# A minibinder on the surface of lumazine synthase

The target was 6,7-dimethyl-8-ribityllumazine synthase, a bacterial enzyme of riboflavin synthesis.

Target sequence: MSGSIVHEGTLSAAAQRVAIVAARFNDEIVSQLITGALSAHRKAGGKSADVEVVRVPGAFELPVAARRLAFAGQFTAIVALGCVVRGDTPHFDFVAGECARGLMQVALDTGVPVIFGVLTTETFEQAQERASVTRMNKGGESMHAALEMASLLTRW

Starting minibinder: QEFDDEDLGLTEEELKELKKLYAEFLKYFDLEDLPEDWSDEMKYYFFKAFAQYLKEKREEDPDDEYDKLIDFMEDIAERYRQ

Computed backbone of the complex, before any changes:
Amino acid sequence: MSGSIVHEGTLSAAAQRVAIVAARFNDEIVSQLITGALSAHRKAGGKSADVEVVRVPGAFELPVAARRLAFAGQFTAIVALGCVVRGDTPHFDFVAGECARGLMQVALDTGVPVIFGVLTTETFEQAQERASVTRMNKGGESMHAALEMASLLTRW
Amino acid sequence: QEFDDEDLGLTEEELKELKKLYAEFLKYFDLEDLPEDWSDEMKYYFFKAFAQYLKEKREEDPDDEYDKLIDFMEDIAERYRQ
């Protein structure tokens, strides 16, 4: 006997149209993120026609593309996918930080959930482990978060 | 989608092993075959992910045969790249 009202999204892709915006840099990693995301959408009952993939050069370009997609009014969620691996310079923190900030701003400005599926790791091996569809499958996890938020926000 | 061994230089045994590994990989997606409504671009991403699965198998159980299977699958994936 609960005394609280709980609002939750579902993982169903029915009635959800999702945009994936994906960086081309580190495509060996990002293509796996895309595959995981597409598979998760289909397993959740989605159709291929309800997912659109937009490719951009790198993580720094993800926010402007996400913003365009969010303002188009056709998508109930956006999944941003990318991979930034730390080098010996502070450039890594700047690119990853501004990417995350930009994507958050898009979500707040538009009300369309934007999932931060951009890997920011110390090593390439760590990125590979996170992207692998048979291991951590962060691409699939990102799509699950997108579907949950999309369903929550469209019903609540 | 079937793999042709004559055009791509795999022996019958290599192709048999590749098909076995491919069937295992499909099970992670609850698939027996690729969806017919997938675009070439979606197939590209899927085949790239399968090539990576082969690399992971090589790391777990080193065998020179994986090198050839990986190269084969990278070539297959590129046929679908737009």

The site centered on the target helix running from D27 to K43, flanked by strand residues V53 and R55 and the loop from S132 to R135. The binder laid its second helix across this surface, while its first helix and the following loop reached toward target R42 and K43. All structures and outcomes here are a model's predictions, plausible but untested by experiment.

## Along the target helix

We began with K48P, in the binder's second helix, and predicted binding was about the same. The lysine had only grazed target S31, whereas proline rested against it. Proline often strains helices, but no net cost showed. We kept the starting design.

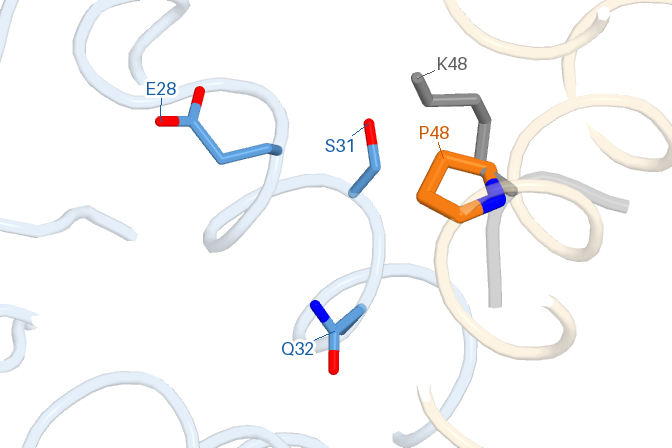
K48P near target E28, S31 and Q32, with the old side chain gray, the new one orange and target residues blue. Only one of the repeated predictions is pictured each time, with dashes for its possible hydrogen bonds; the discussion ignores those that don't recur across predictions.

Y28T, in the first helix, also left predicted binding essentially unchanged and was not kept. Threonine gave up the ring's packing on target T134 but preserved the backbone hydrogen bond to target K43.

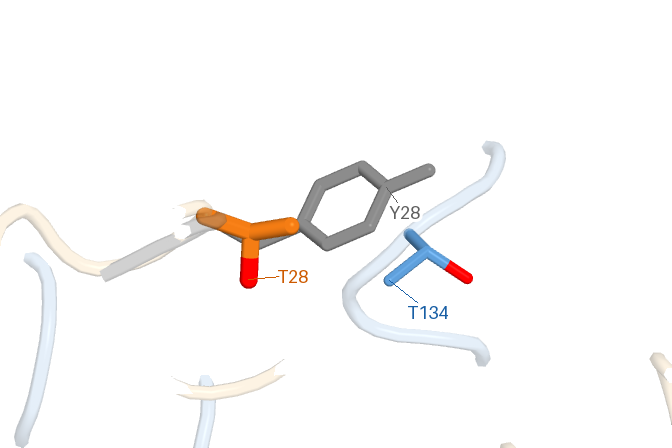
Y28T beside target T134.

Q52K/R81E was predicted to weaken binding. On the second helix, lysine retained glutamine's packing on target Q32 and Q128 and added a salt bridge to target E28. Binder position 81 had no steady contact either way. Binder Y28 lost its hydrogen bond to target K43, but neither mutation could be blamed individually.

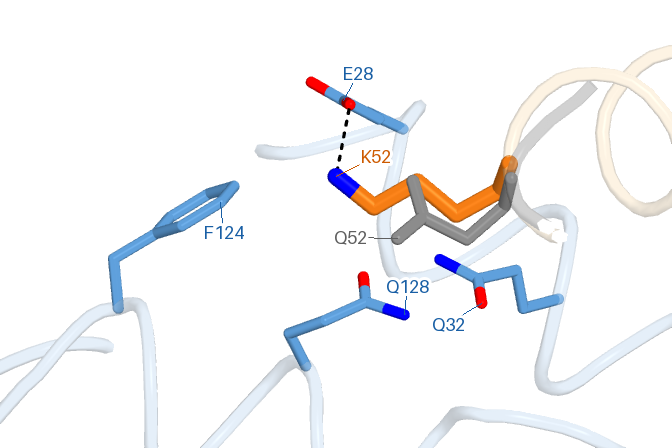
Q52K with target E28, Q32, F124 and Q128.

With A49T, in the middle of the second helix, predicted binding was far stronger. Alanine had touched only target T35. Threonine hydrogen-bonded to that residue and also packed against target Q32 and V133. Its hydroxyl and methyl groups probably suited this partly polar, partly greasy spot. This became the best design so far, and subsequent designs carried T49.

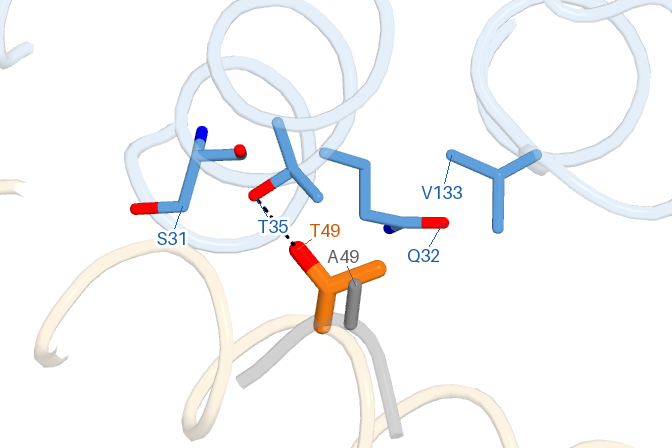
A49T among target S31, Q32, T35 and V133.

## The binder's loops and second helix

D30W, in the loop after the first helix, was expected to hurt. Aspartate had formed a salt bridge with target K43, while tryptophan could only lean against it. Losing the charge pair was the likely cost, and D30 stayed.

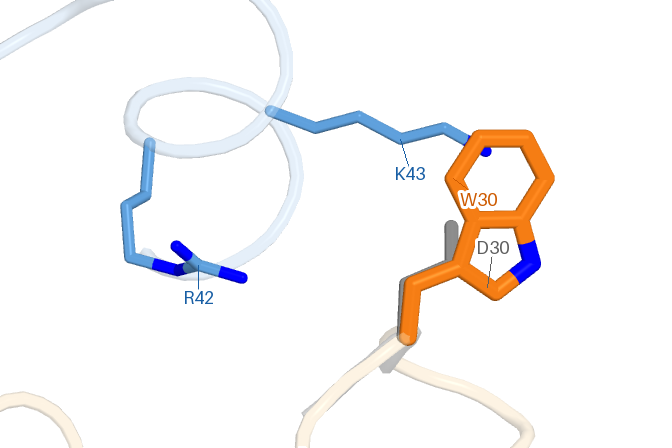
D30W beside target R42 and K43.

Q52L gave weaker predicted binding. Leucine still packed on target Q32 and reached target E28, but elsewhere binder Y44 lost its hydrogen bond to target D27. A hydrocarbon side chain may have been a poor match for these polar neighbors, so we retained glutamine.

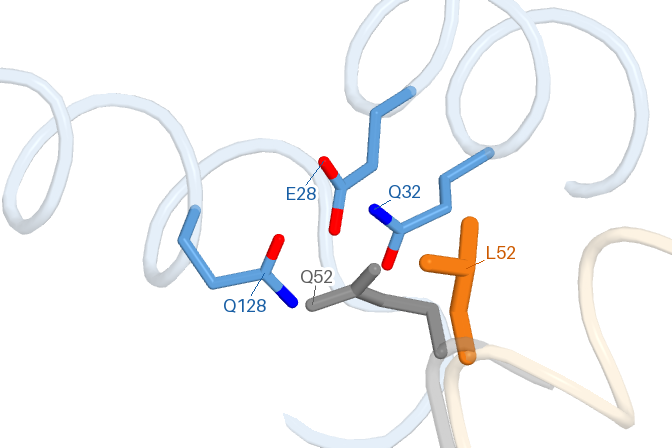
Q52L with target E28, Q32 and Q128.

D7V made no appreciable difference to predicted binding and was set aside. Neither side chain made steady contact with the target from this loop near the binder's N-terminus.

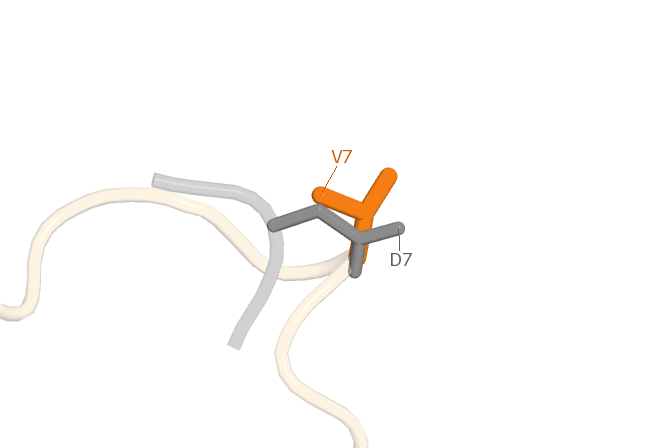
D7V, with no target residue near enough to draw.

The pair D37Y/Q52F was predicted to weaken binding greatly. In the binder's loop, D37 had made a backbone hydrogen bond with target S48, while tyrosine found no steady partner. F52 extended glutamine's contact with target Q32 to E28 and Q128. The lost bond, a ring among polar residues, or both could have been responsible.

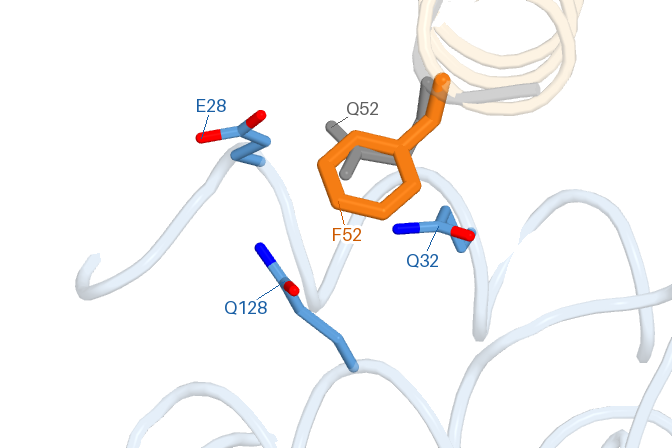
Q52F with target E28, Q32 and Q128.

For K48I/Q52N, predicted binding held about level. Isoleucine packed on target S31, which lysine had scarcely reached. Asparagine hydrogen-bonded to target Q32 and touched target E28. Set beside the lysine, leucine and phenylalanine designs, this suggested that position 52 preferred a neutral amide. The A49T design remained the best so far.

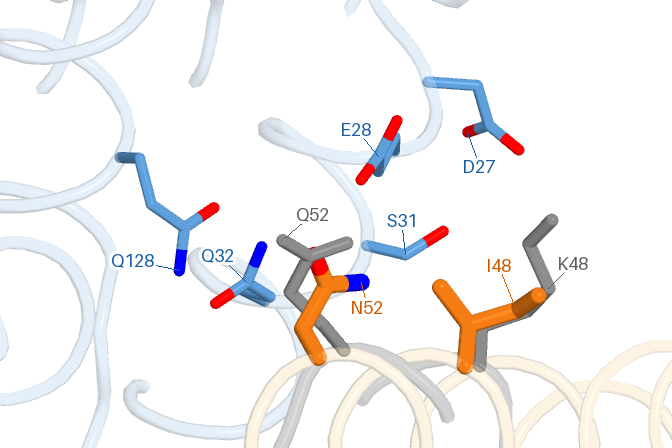
K48I/Q52N with target D27, E28, S31, Q32 and Q128.

S39T, just before the binder's second helix, was expected neither to help nor to hurt. Both small hydroxyl side chains lacked steady target contacts, and we kept serine.

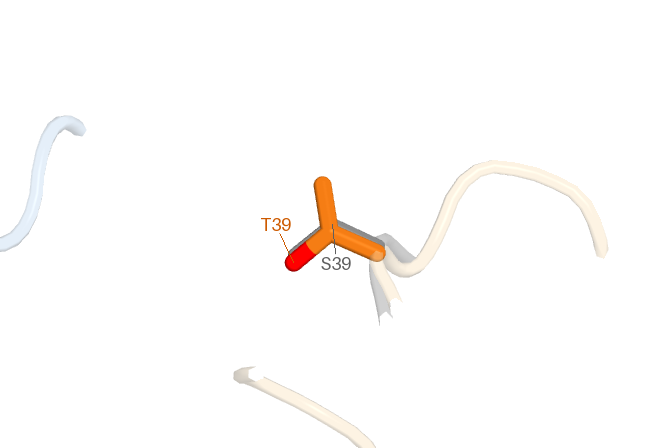
S39T, with no target residue close enough to show.

## The target loop and the patch around R42

Predicted binding was much weaker with E41A/E56V, both in the second helix. Binder E41 had merely brushed target R55, and alanine made no steady contact. Binder E56, however, had hydrogen-bonded to target Q128, S132 and T134. Valine could make none of those side-chain bonds and retained only packing on target R135. That was the likelier cause, although the mutations were not tested separately.

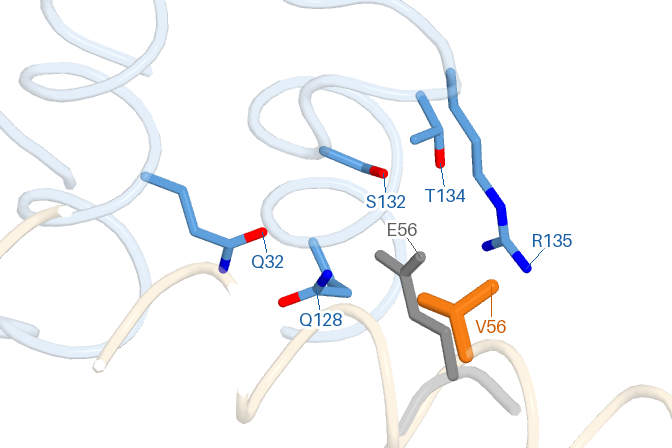
E56V with target Q32, Q128, S132, T134 and R135.

L31T, in the binder's loop, left predicted binding much as it was and was not adopted. Leucine had packed against target R42, while the shorter threonine lost that contact, which was apparently dispensable.

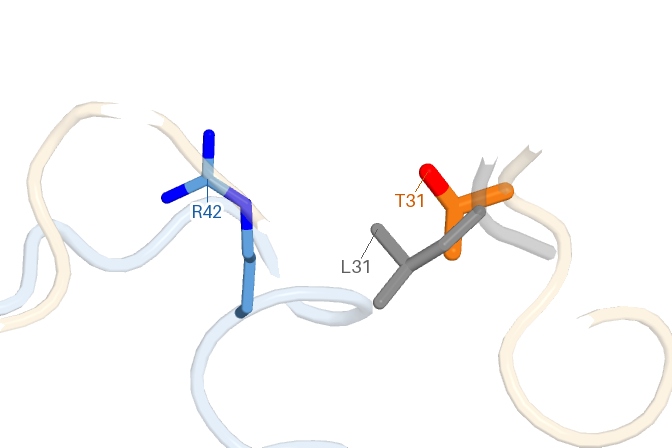
L31T beside target R42.

M42I/T49Y was expected to hurt severely. Binder M42 had packed on target L38 and S48, and T49 had nestled among target Q32, T35 and V133. Afterward, the binder could not be placed with confidence, so no new contacts could be trusted. Tyrosine may have been too large for threonine's niche, but isoleucine's branching could also have mattered.

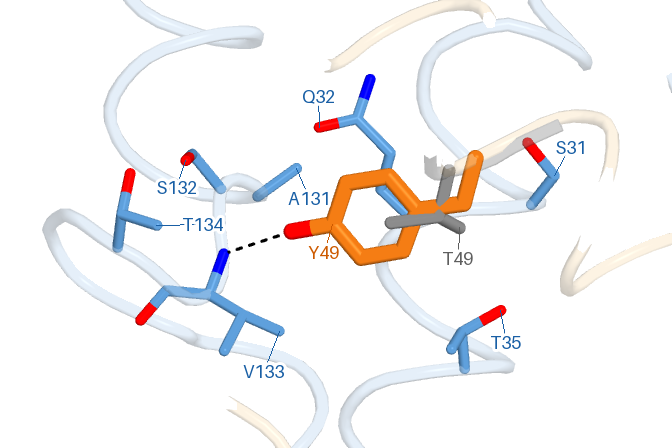
T49Y with target S31, Q32, T35 and the stretch from A131 to T134.

With L31E/F46L, predicted binding hardly moved. Glutamate kept leucine's packing on target R42 and added a salt bridge, while binder position 46 only skimmed target T35 before and after. Exposed salt bridges often yield little because their charges must shed water, which may have applied here. Neither mutation was kept.

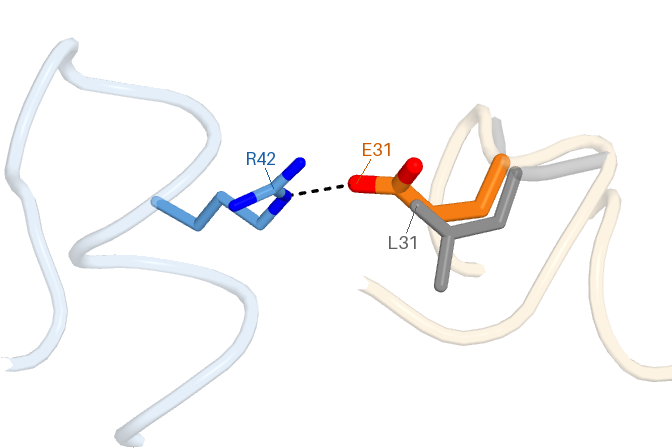
L31E beside target R42.

Y28A was predicted to weaken binding, so tyrosine stayed. Alanine hardly reached target T134, and the backbone hydrogen bond to target K43 disappeared. Threonine had kept that bond without a predicted penalty, suggesting that backbone placement mattered more than the ring, though that comparison predated A49T.

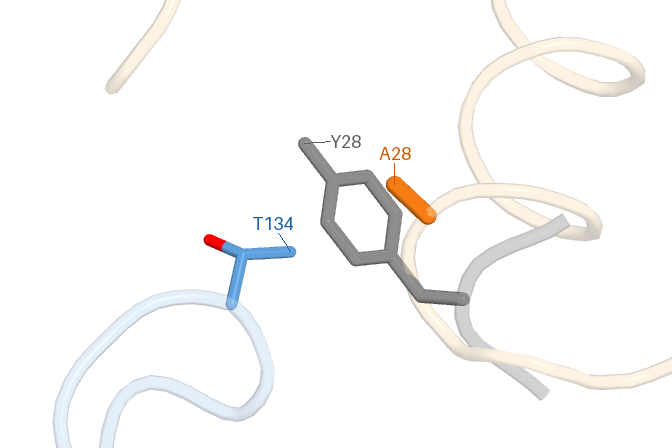
Y28A beside target T134.

## Toward the target strand

W38Y/Y45S was predicted to strengthen binding and became the best design so far. In the binder's loop, tyrosine at 38 made only glancing contact, as tryptophan had. On the second helix, S45 preserved packing on target S31 and I34 and the backbone hydrogen bond to target T35, but surrendered tyrosine's contact with target V53 and hydrogen bond to R55. Binder E41 now packed on both and formed a salt bridge with R55. Removing the ring may have made room for it, although neither mutation was tested alone.

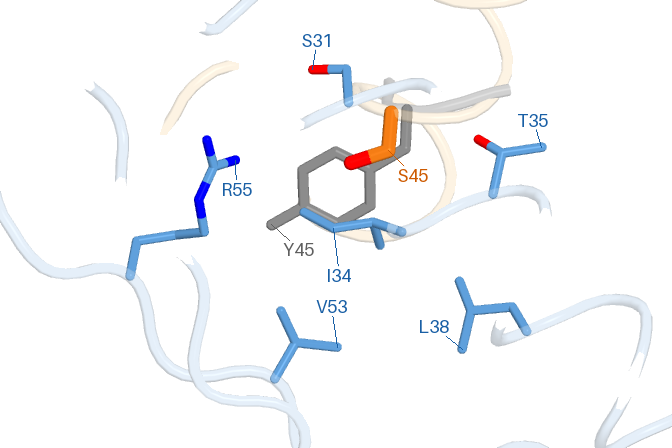
Y45S with target S31, I34, T35, L38, V53 and R55.

## What this surface asks of a binder

The best design overall carried W38Y/Y45S/A49T, with a confidently modelled interface and far stronger predicted binding than the start.

Final sequence: QEFDDEDLGLTEEELKELKKLYAEFLKYFDLEDLPEDYSDEMKYSFFKTFAQYLKEKREEDPDDEYDKLIDFMEDIAERYRQ

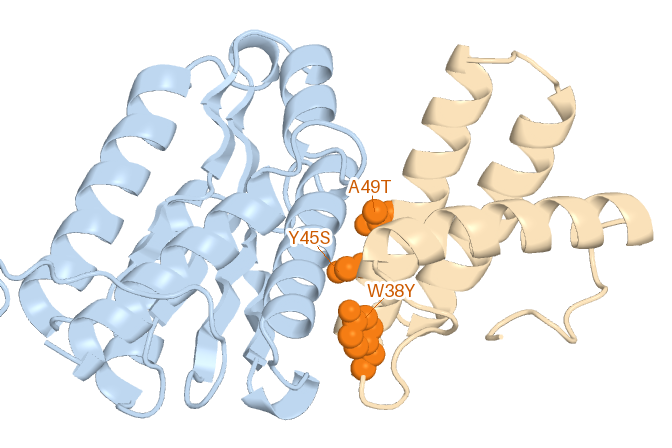
The final complex, with the target pale blue, the binder pale orange and side chains that differ from the start as orange spheres.

The predictions favored a compact center on the binder's second helix. The clearest preference was threonine at 49, hydrogen-bonding to target T35 while packing on target Q32 and V133. Nearby, binder M42 covered target L38, V51 and V53, and a small serine at 45, alongside Y38, accompanied a salt bridge from binder E41 to target R55.

Around that center, the predictions favored well-placed polar partners: binder D30 for target K43, E56 for target Q128 and the loop from S132 to R135, and a neutral amide at 52 for target Q32. The backbone hydrogen bonds from binder 28 to target K43 and from binder 37 to target S48 also appeared worth preserving. Binder positions 7, 31, 39 and 48 tolerated the substitutions tried.

The predictions argued against trading those polar side chains for hydrophobic ones, shrinking position 28 to alanine and, less certainly, placing a large ring at 49. Extra packing or another salt bridge did not by itself ensure stronger predicted binding.